Target, a MarR family winged helix-turn-helix transcriptional regulator from Longimicrobium sp.: MNEPVTRSVSLPVSPEQRAAVALGRVVHRTMYRMEQLLKPYGLTPTQYNVLRILNGAGAEGLCGTDIGGRLLSPVPDMTRLLDRMAEAGLLVRERDPRQRRLVRARLTDAGRQMLLDTTPVVDGLHKQQFRRFAPEQVEMLRSLLELFDDSESPAAA

Starting antibody Fv, with VH and VL each numbered sequentially: VH: QVQLQQSGPELVKPGASVKISCKASGYDFTDYLMNWVKQRPGQGLEWIGRILPEFGLANYSEKFKGKATLTADKSSSTAYMHLSSLTSVDSAVYFCARFGVSRKGGLYIDYWGQGTSVTVSS VL: DILLTQSPAILSVSPGERVSLSCRASQSVSESLHWYQQRTNGSPRPLIKYASTLDSGIPSRFSGSGSGTDFTLNINSVESEDIADYFCQQRGGGLATFGAGTKLELK

Folding the sequences together gives this model.
């Protein structure tokens, strides 16, 4: 029968485990603060990133799979996300004239204006978050996180 | 019911400073941007800047950098504008104004304060 | 900065007339152009948002049109309570800007 244990088991905590917990906490807090930052604009962090991605793509736009591949994390229903953003007037969705089953998203002037409104405050938040760091520490952190990200990549097929 | 209640009129001498308050009620203060707008007598509207109350992050029109400082107190739901080194051109009515969020993915000013008159006289 | 040019600066009208107020942007603002009414000694109030959508409680004699750079505010049949200053507003580069306004007055 499963009964509660009567005493704790000593479980040593490795430096890797401490680092993983710290990383998770920082990611969680950073996303929460970004949500608070963008709420007055009626945006989610994912929607903001879609605007950034589409701005970089220019007038040609991108299909949903290309947008999804460029986001920081998977989106369960990309079509629903893009439809909501189109309903808000931030982008338009059109069938690709060359491949009719593909639907491309393009940034509208309203979406570009929203990006212009929000990008300076996003930059301000990042500057506040790193205010205790010297520039070389910020660069070191970036390089260490990219090293971690590379080690998580699947083996080349 | 959204309300923006501003502090009363100010009569000050050149070189002085003034701090204008804007108390918000009827909504979550930190969920919206707060703008400040200047209007000289018989003149149009000039945008001074905006603040994100949750973060204290402010952006300013270039004309008002060094003149205006925007702050917010989340606990009292009050936005503030400090105007420094006042001269006669600073005599105006100053409004706080909230950016509303639209389903069309944009911002527009949906509520205005009643205005605060600042008169700089020698 | 995106400049908004309003014309005419002053418009004298009689009650019942149809009037049109112009706002031109120096660059495209799509539909992100808003109109405010300010009566004498009053605060501005929202009138039309996103070029053509009437704000809550605004009489149907008001309408707005335009997209891109050229925008129009129409008052189908002017009433004495419509005597006010009218301002257009947009955001460019993360900054808001206003037109200089049109003063609507009675003859």
């Amino acid at each position: 029968m499963n009964e509660p244990v009567t005493r704790s088991v000593s479980l040593p905590v490795s430096p890797e485990q401490r680092a993983a917990v710290a990383l998770g906490r920082v990611v969680h807090r950073t996303m929460y603060r970004m949500e608070q930052l963008l709420k007055p604009y009626g945006l989610t962090p994912t929607q903001y990133n879609v605007l950034r991605i589409l701005n970089g793509a220019g007038a040609e736009g991108l299909c949903g799979t290309d947008i999804g591949g460029r986001l920081l994390s998977p989106v369960p229903d990309m079509t629903r996300l893009l439809d909501r953003m189109a309903e808000a007037g931030l982008l338009v969705r059109e069938r690709d004239p060359r491949q009719r089953r593909l639907v491309r998203a393009r940034l509208t002037d309203a979406g570009r204006q929203m990006l212009l409104d929000t990008t300076p405050v996003v930059d301000g938040l990042h500057k506040q978050q790193f205010r205790r760091f010297a520039p070389e520490q910020v660069e070191m952190l970036r390089s260490l996180l990219e090293l971690f990200d590379d080690s998580e990549s699947p083996a080349a097929a | 019911q959204v309300q923006l209640q501003q502090s009363g009129p100010e009569l000050v001498k050149p070189g002085a400073s003034v701090k204008i308050s804007c108390k918000a009620s009827g909504y979550d203060f930190t969920d919206y941007l707060m703008n400040w707008v200047k209007q000289r007598p018989g003149q149009g509207l000039e945008w001074i800047g905006r603040i994100l109350p949750e973060f204290g992050l402010a952006n300013y029109s270039e004309k008002f950098k060094g003149k205006a400082t925007l702050t917010a107190d989340k606990s009292s739901s009050t936005a503030y504008m400090h105007l420094s080194s006042l001269t006669s051109v600073d005599s105006a009515v100053y409004f706080c104004a909230r950016f509303g969020v639209s389903r069309k993915g944009g911002l527009y000013i949906d509520y205005w304060g009643q205005g605060t008159s600042v008169t700089v006289s020698s | 900065d995106i400049l908004l040019t309003q014309s005419p600066a002053i418009l004298s009208v009689s009650p019942g007339e149809r009037v049109s107020l112009s706002c031109r942007a120096s660059q495209s603002v799509s539909e992100s152009l808003h109109w405010y009414q300010q009566r004498t000694n009053g605060s501005p109030r929202p009138l039309i948002k996103y070029a053509s959508t009437l704000d809550s409680g605004i009489p149907s004699r008001f309408s707005g049109s335009g997209s891109g750079t050229d925008f129009t505010l129409n008052i189908n049949s002017v009433e004495s309570e419509d005597i006010a200053d009218y301002f257009c507003q947009q955001r460019g580069g993360g900054l808001a800007t206003f037109g200089a306004g049109t003063k609507l007055e009675l003859k």

The site is largely helical. VH meets the target from R33 to Y41 and around G124 and L125, while VL reaches target D109, Q113 and D117. All structures and binding outcomes here are computed, not measured.

Problem. VH D31, in CDR-H1, lies against target K39 and forms a salt bridge with it. Is D31V predicted to be good or bad for binding?

Solution. Very bad. The mutant yields no reliable pose. Valine cannot pair with lysine's positive charge, which probably costs an anchor.

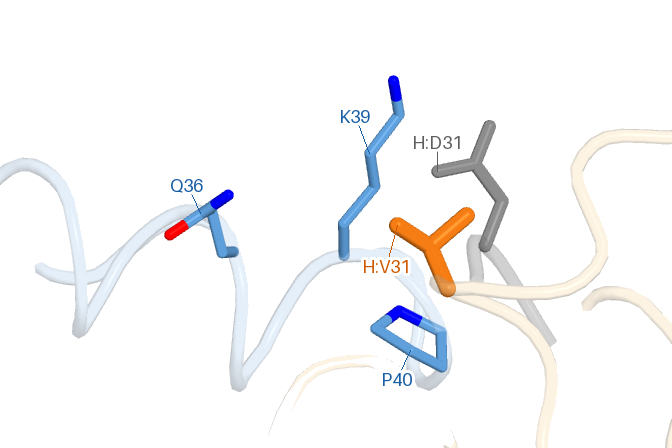
VH D31V laid onto the earlier pose by target Q36, K39 and P40, with the old side chain gray, the new orange and the target blue. Dashes in these pictures mark polar contacts in a single prediction; the text goes by what most predictions agree on, which may be fewer bonds.

Problem. VH F55, in CDR-H2, rests on target R33, Q36, L37 and L125. Tag the prediction for F55L: better, worse or tie?

Solution. Far worse, with no trustworthy placement of the antibody. Leucine is still hydrophobic, but may be too small to span the surface the ring covers.

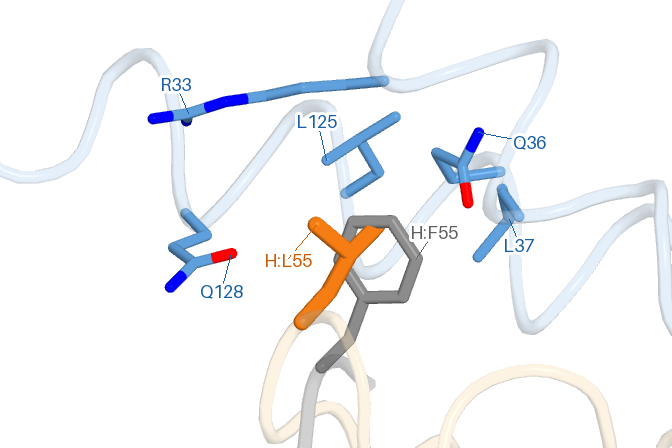
VH F55L with target R33, Q36, L37, L125 and Q128.

Problem. D31T puts a small polar residue in place of the VH aspartate paired with target K39. Is the predicted result a gain, a loss or neutral?

Solution. A loss. The pose shifts, CDR-H2 contacts rearrange, and threonine only grazes target R33, Q36, L37 and P40. With valine also failing, the negative charge appears to matter. The starting design remains the running best.

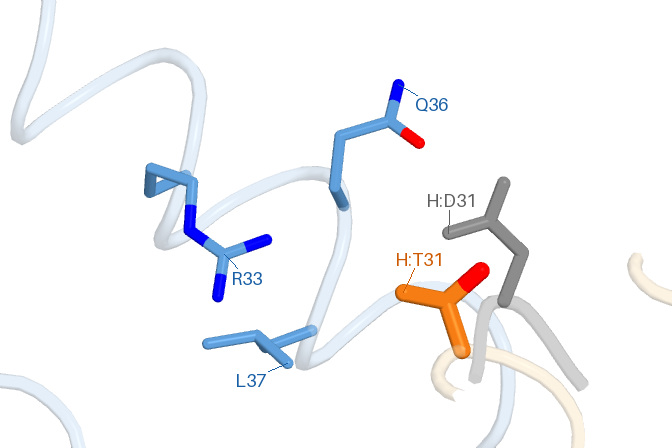
VH D31T by target R33, Q36 and L37, with the old binder laid onto the new pose.

Problem. VH L52 contacts target L37, P40 and Y41, and VH V101, in CDR-H3, touches P40. Are L52H and V101W together expected to be good or bad for binding?

Solution. Good, and both enter the running best. H52 stays against target L37 and P40 and hydrogen bonds to the L37 backbone. W101 covers target P40, Y41 and G42 and bonds to the K39 backbone. Both rings combine packing surface with a hydrogen bond donor, a plausible advantage, though the credit cannot be divided.

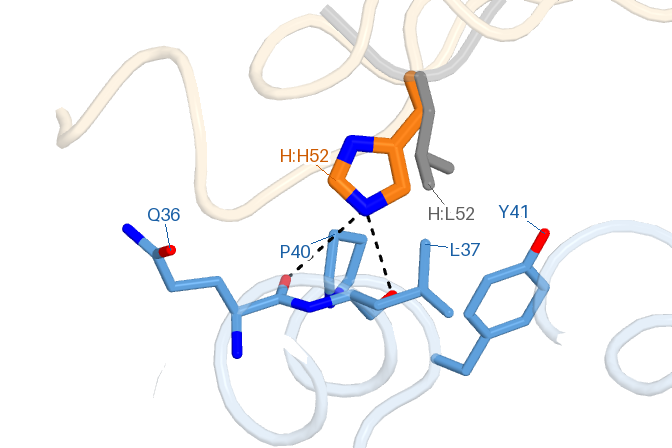
VH L52H with target Q36, L37, P40 and Y41.

Problem. VH Y32 only brushes target P40, whereas VH F55 spans target R33, Q36, L37 and L125. Does Y32W with F55L come out better, worse or tied in prediction?

Solution. Worse. W32 still hardly reaches P40, and L55 settles against target L37 and V121, giving up the ring's wider reach. F55L is the likelier culprit, having failed alone, but Y32W may contribute.

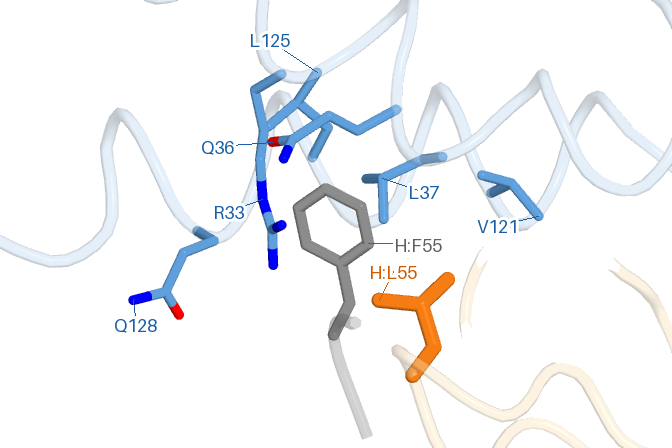
VH F55L with target R33, Q36, L37, V121, L125 and Q128.

Problem. In the running best, VH L57 of CDR-H2 lightly touches target L37, V121, G124 and L125. How would you label the predicted effect of L57I: gain, loss or neutral?

Solution. Neutral, so leucine stays. Isoleucine sits against target V121, and a salt bridge appears elsewhere between VH R103 and target E87, without net benefit. Either side chain seems to supply enough hydrophobic bulk.

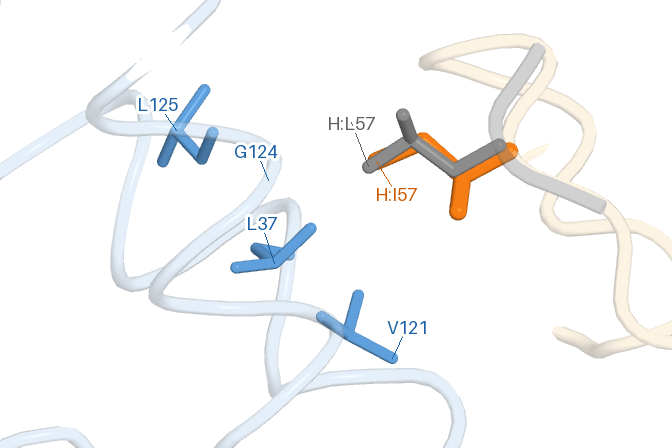
VH L57I with target L37, V121, G124 and L125.

Problem. VL G92, in CDR-L3, makes only glancing contact with target Q113. Is G92R good or bad for predicted binding?

Solution. Good, and it joins the running best. Arginine lies along Q113 and forms a salt bridge with target D109, probably supplying reach and charge that glycine lacks. Elsewhere, the VH F55 backbone bonds to target Q128, VH L57 meets target G124, and VL S30 meets D109.

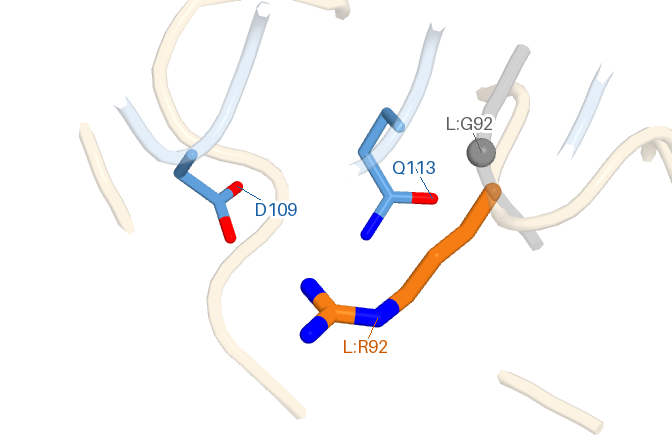
VL G92R with target D109 and Q113.

Problem. VH H52 touches target L37 and P40 and hydrogen bonds to the L37 backbone. Which tag does H52T earn in prediction: better, worse or tie?

Solution. Worse. Threonine merely skims target L37, Y41 and V121, and the salt bridge from VH E54 to target R33 goes too. It seems too short to replace histidine's packing or its bond.

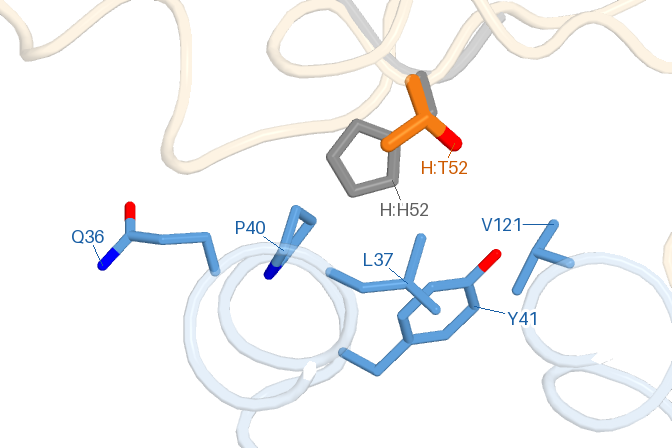
VH H52T with target Q36, L37, P40, Y41 and V121.

Problem. VH L57 now rests against target V121 and G124. Would you expect a gain, a loss or a neutral result from L57A?

Solution. A large predicted loss. Alanine keeps no stable contact, VH F55 loses target L125 and Q128, and VL E31 ends up near the like-charged target D109. Since isoleucine is tolerated, bulk here probably helps seat the loop.

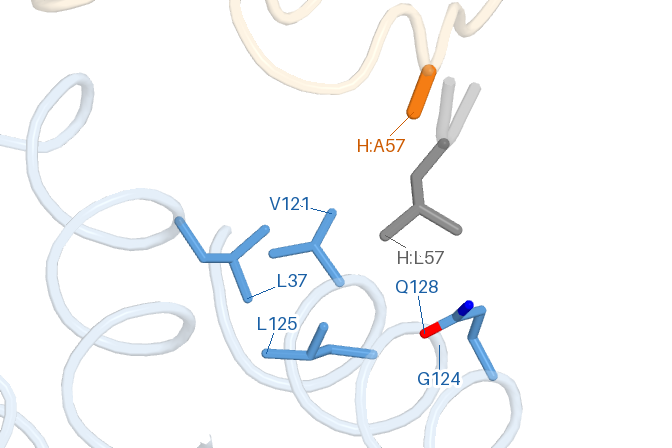
VH L57A with target L37, V121, G124, L125 and Q128.

Problem. VH L107, in CDR-H3, leans on target Y41, and VL S30, in CDR-L1, on target D109. Is combining L107I and S30N predicted to be good or bad?

Solution. Bad. Both new residues keep the same partners, so the contacts do not explain the decline, and neither change can be singled out.

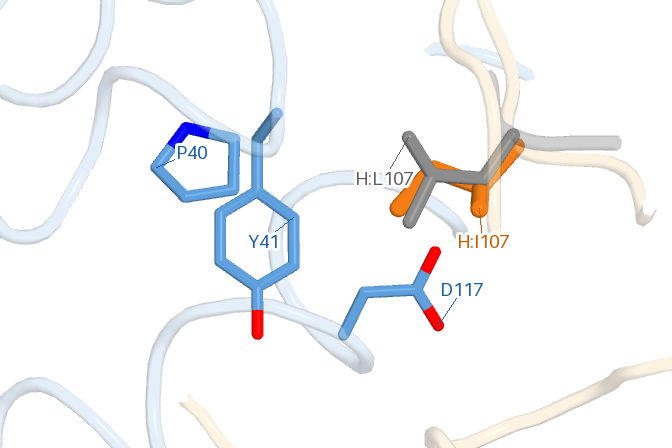
VH L107I with target P40, Y41 and D117.

Problem. VH G105, in CDR-H3, shares a backbone-to-backbone hydrogen bond with target A88. Tag the modelled binding of G105A as better, worse or tied.

Solution. Better, and the running best takes it up. Alanine keeps the bond and adds contact with target L90, while VL S30 now hydrogen bonds to target D109. The methyl group likely fills a small hydrophobic gap and may steady the loop.

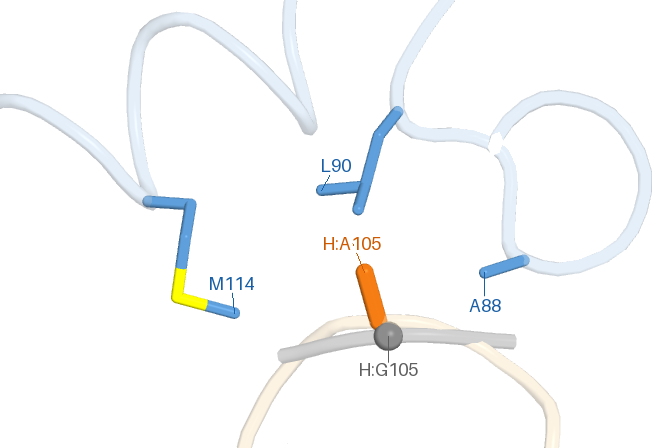
VH G105A with target A88, L90 and M114.

Problem. VH A105 holds target A88 and L90, and VH L107 contacts target Y41. Is A105G with L107V a predicted gain, a loss or neutral?

Solution. A large loss. Glycine gives up L90 and scarcely reaches A88, valine still meets Y41, and VL R92 loses its salt bridge to target D109. Undoing G105A probably explains part of the drop, and the shorter valine may add to it.

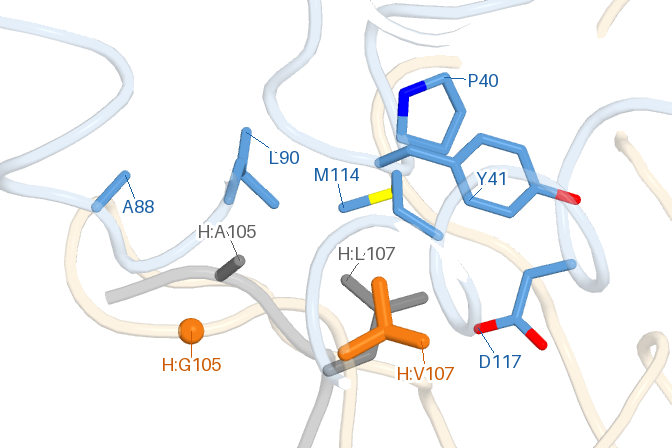
VH A105G and L107V with target P40, Y41, A88, L90, M114 and D117.

Problem. VH R103, in CDR-H3, just brushes target E87 and A88. Should R103K be good or bad for computed binding?

Solution. Neither, so arginine stays. Lysine keeps the charge and only grazes A88, suggesting that neither residue bears much load.

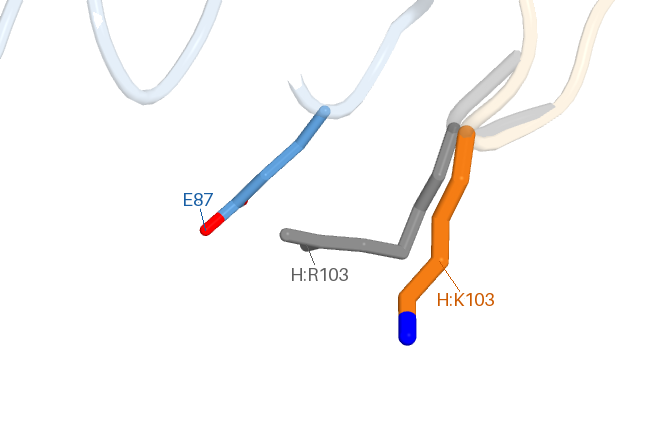
VH R103K with target E87.

Problem. VL R92 pairs with target D109 and lies along target Q113. Is R92D predicted to be better, worse or a tie?

Solution. Worse. Aspartate loses the salt bridge and makes only faint contact with Q113, and VL S30 loses its hydrogen bond to D109. A short acidic side chain presumably suits this acidic neighbour poorly.

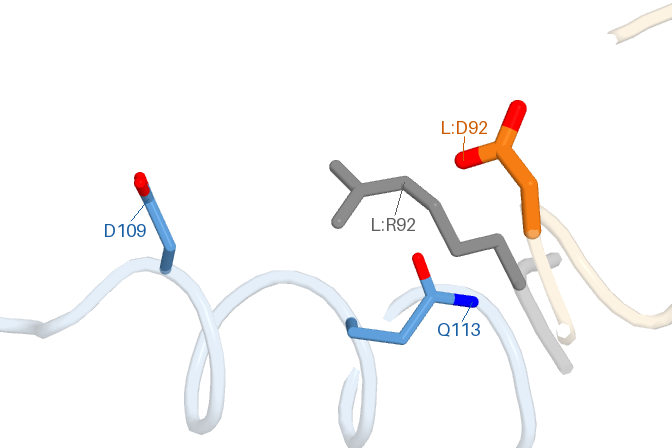
VL R92D with target D109 and Q113.

The best design overall carries VH L52H, V101W and G105A and VL G92R. It is predicted to bind far better than the start, with a confidently modelled interface.

Its sequence: VH: QVQLQQSGPELVKPGASVKISCKASGYDFTDYLMNWVKQRPGQGLEWIGRIHPEFGLANYSEKFKGKATLTADKSSSTAYMHLSSLTSVDSAVYFCARFGWSRKAGLYIDYWGQGTSVTVSS VL: DILLTQSPAILSVSPGERVSLSCRASQSVSESLHWYQQRTNGSPRPLIKYASTLDSGIPSRFSGSGSGTDFTLNINSVESEDIADYFCQQRRGGLATFGAGTKLELK

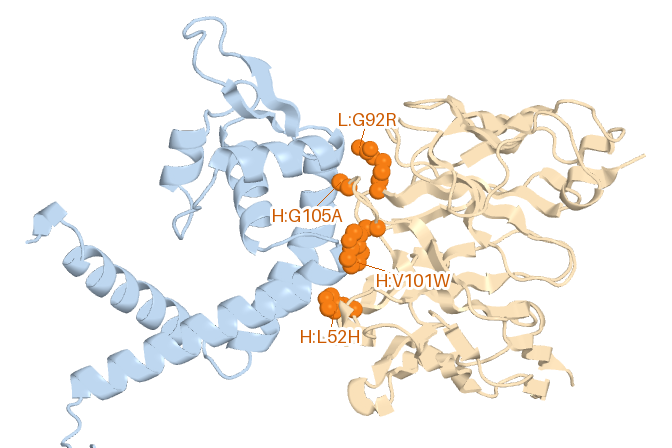
The final complex, with the target pale blue, the antibody pale orange and the changed side chains as orange spheres.

Against this target, the predictions favor complementary charges around a well-filled hydrophobic patch. The charges are aspartate at VH 31 for target K39 and arginine at VL 92 for target D109, alongside the untested VL R91 facing target D117.

For packing, they favor phenylalanine at VH 55 across target R33, Q36, L37 and L125, and leucine or isoleucine at VH 57 by target V121. Histidine at VH 52 and tryptophan at VH 101, introduced as a pair, cover target L37 and K39 through G42. Alanine at VH 105 suits target A88 and L90. Leucine at VH 107 is the safer choice against target Y41, though its replacements come only in double mutants.

The changes the predictions disfavor are removing the charge at VH 31, placing an acid at VL 92, and shrinking the side chains at VH 52, 55, 57 or 105.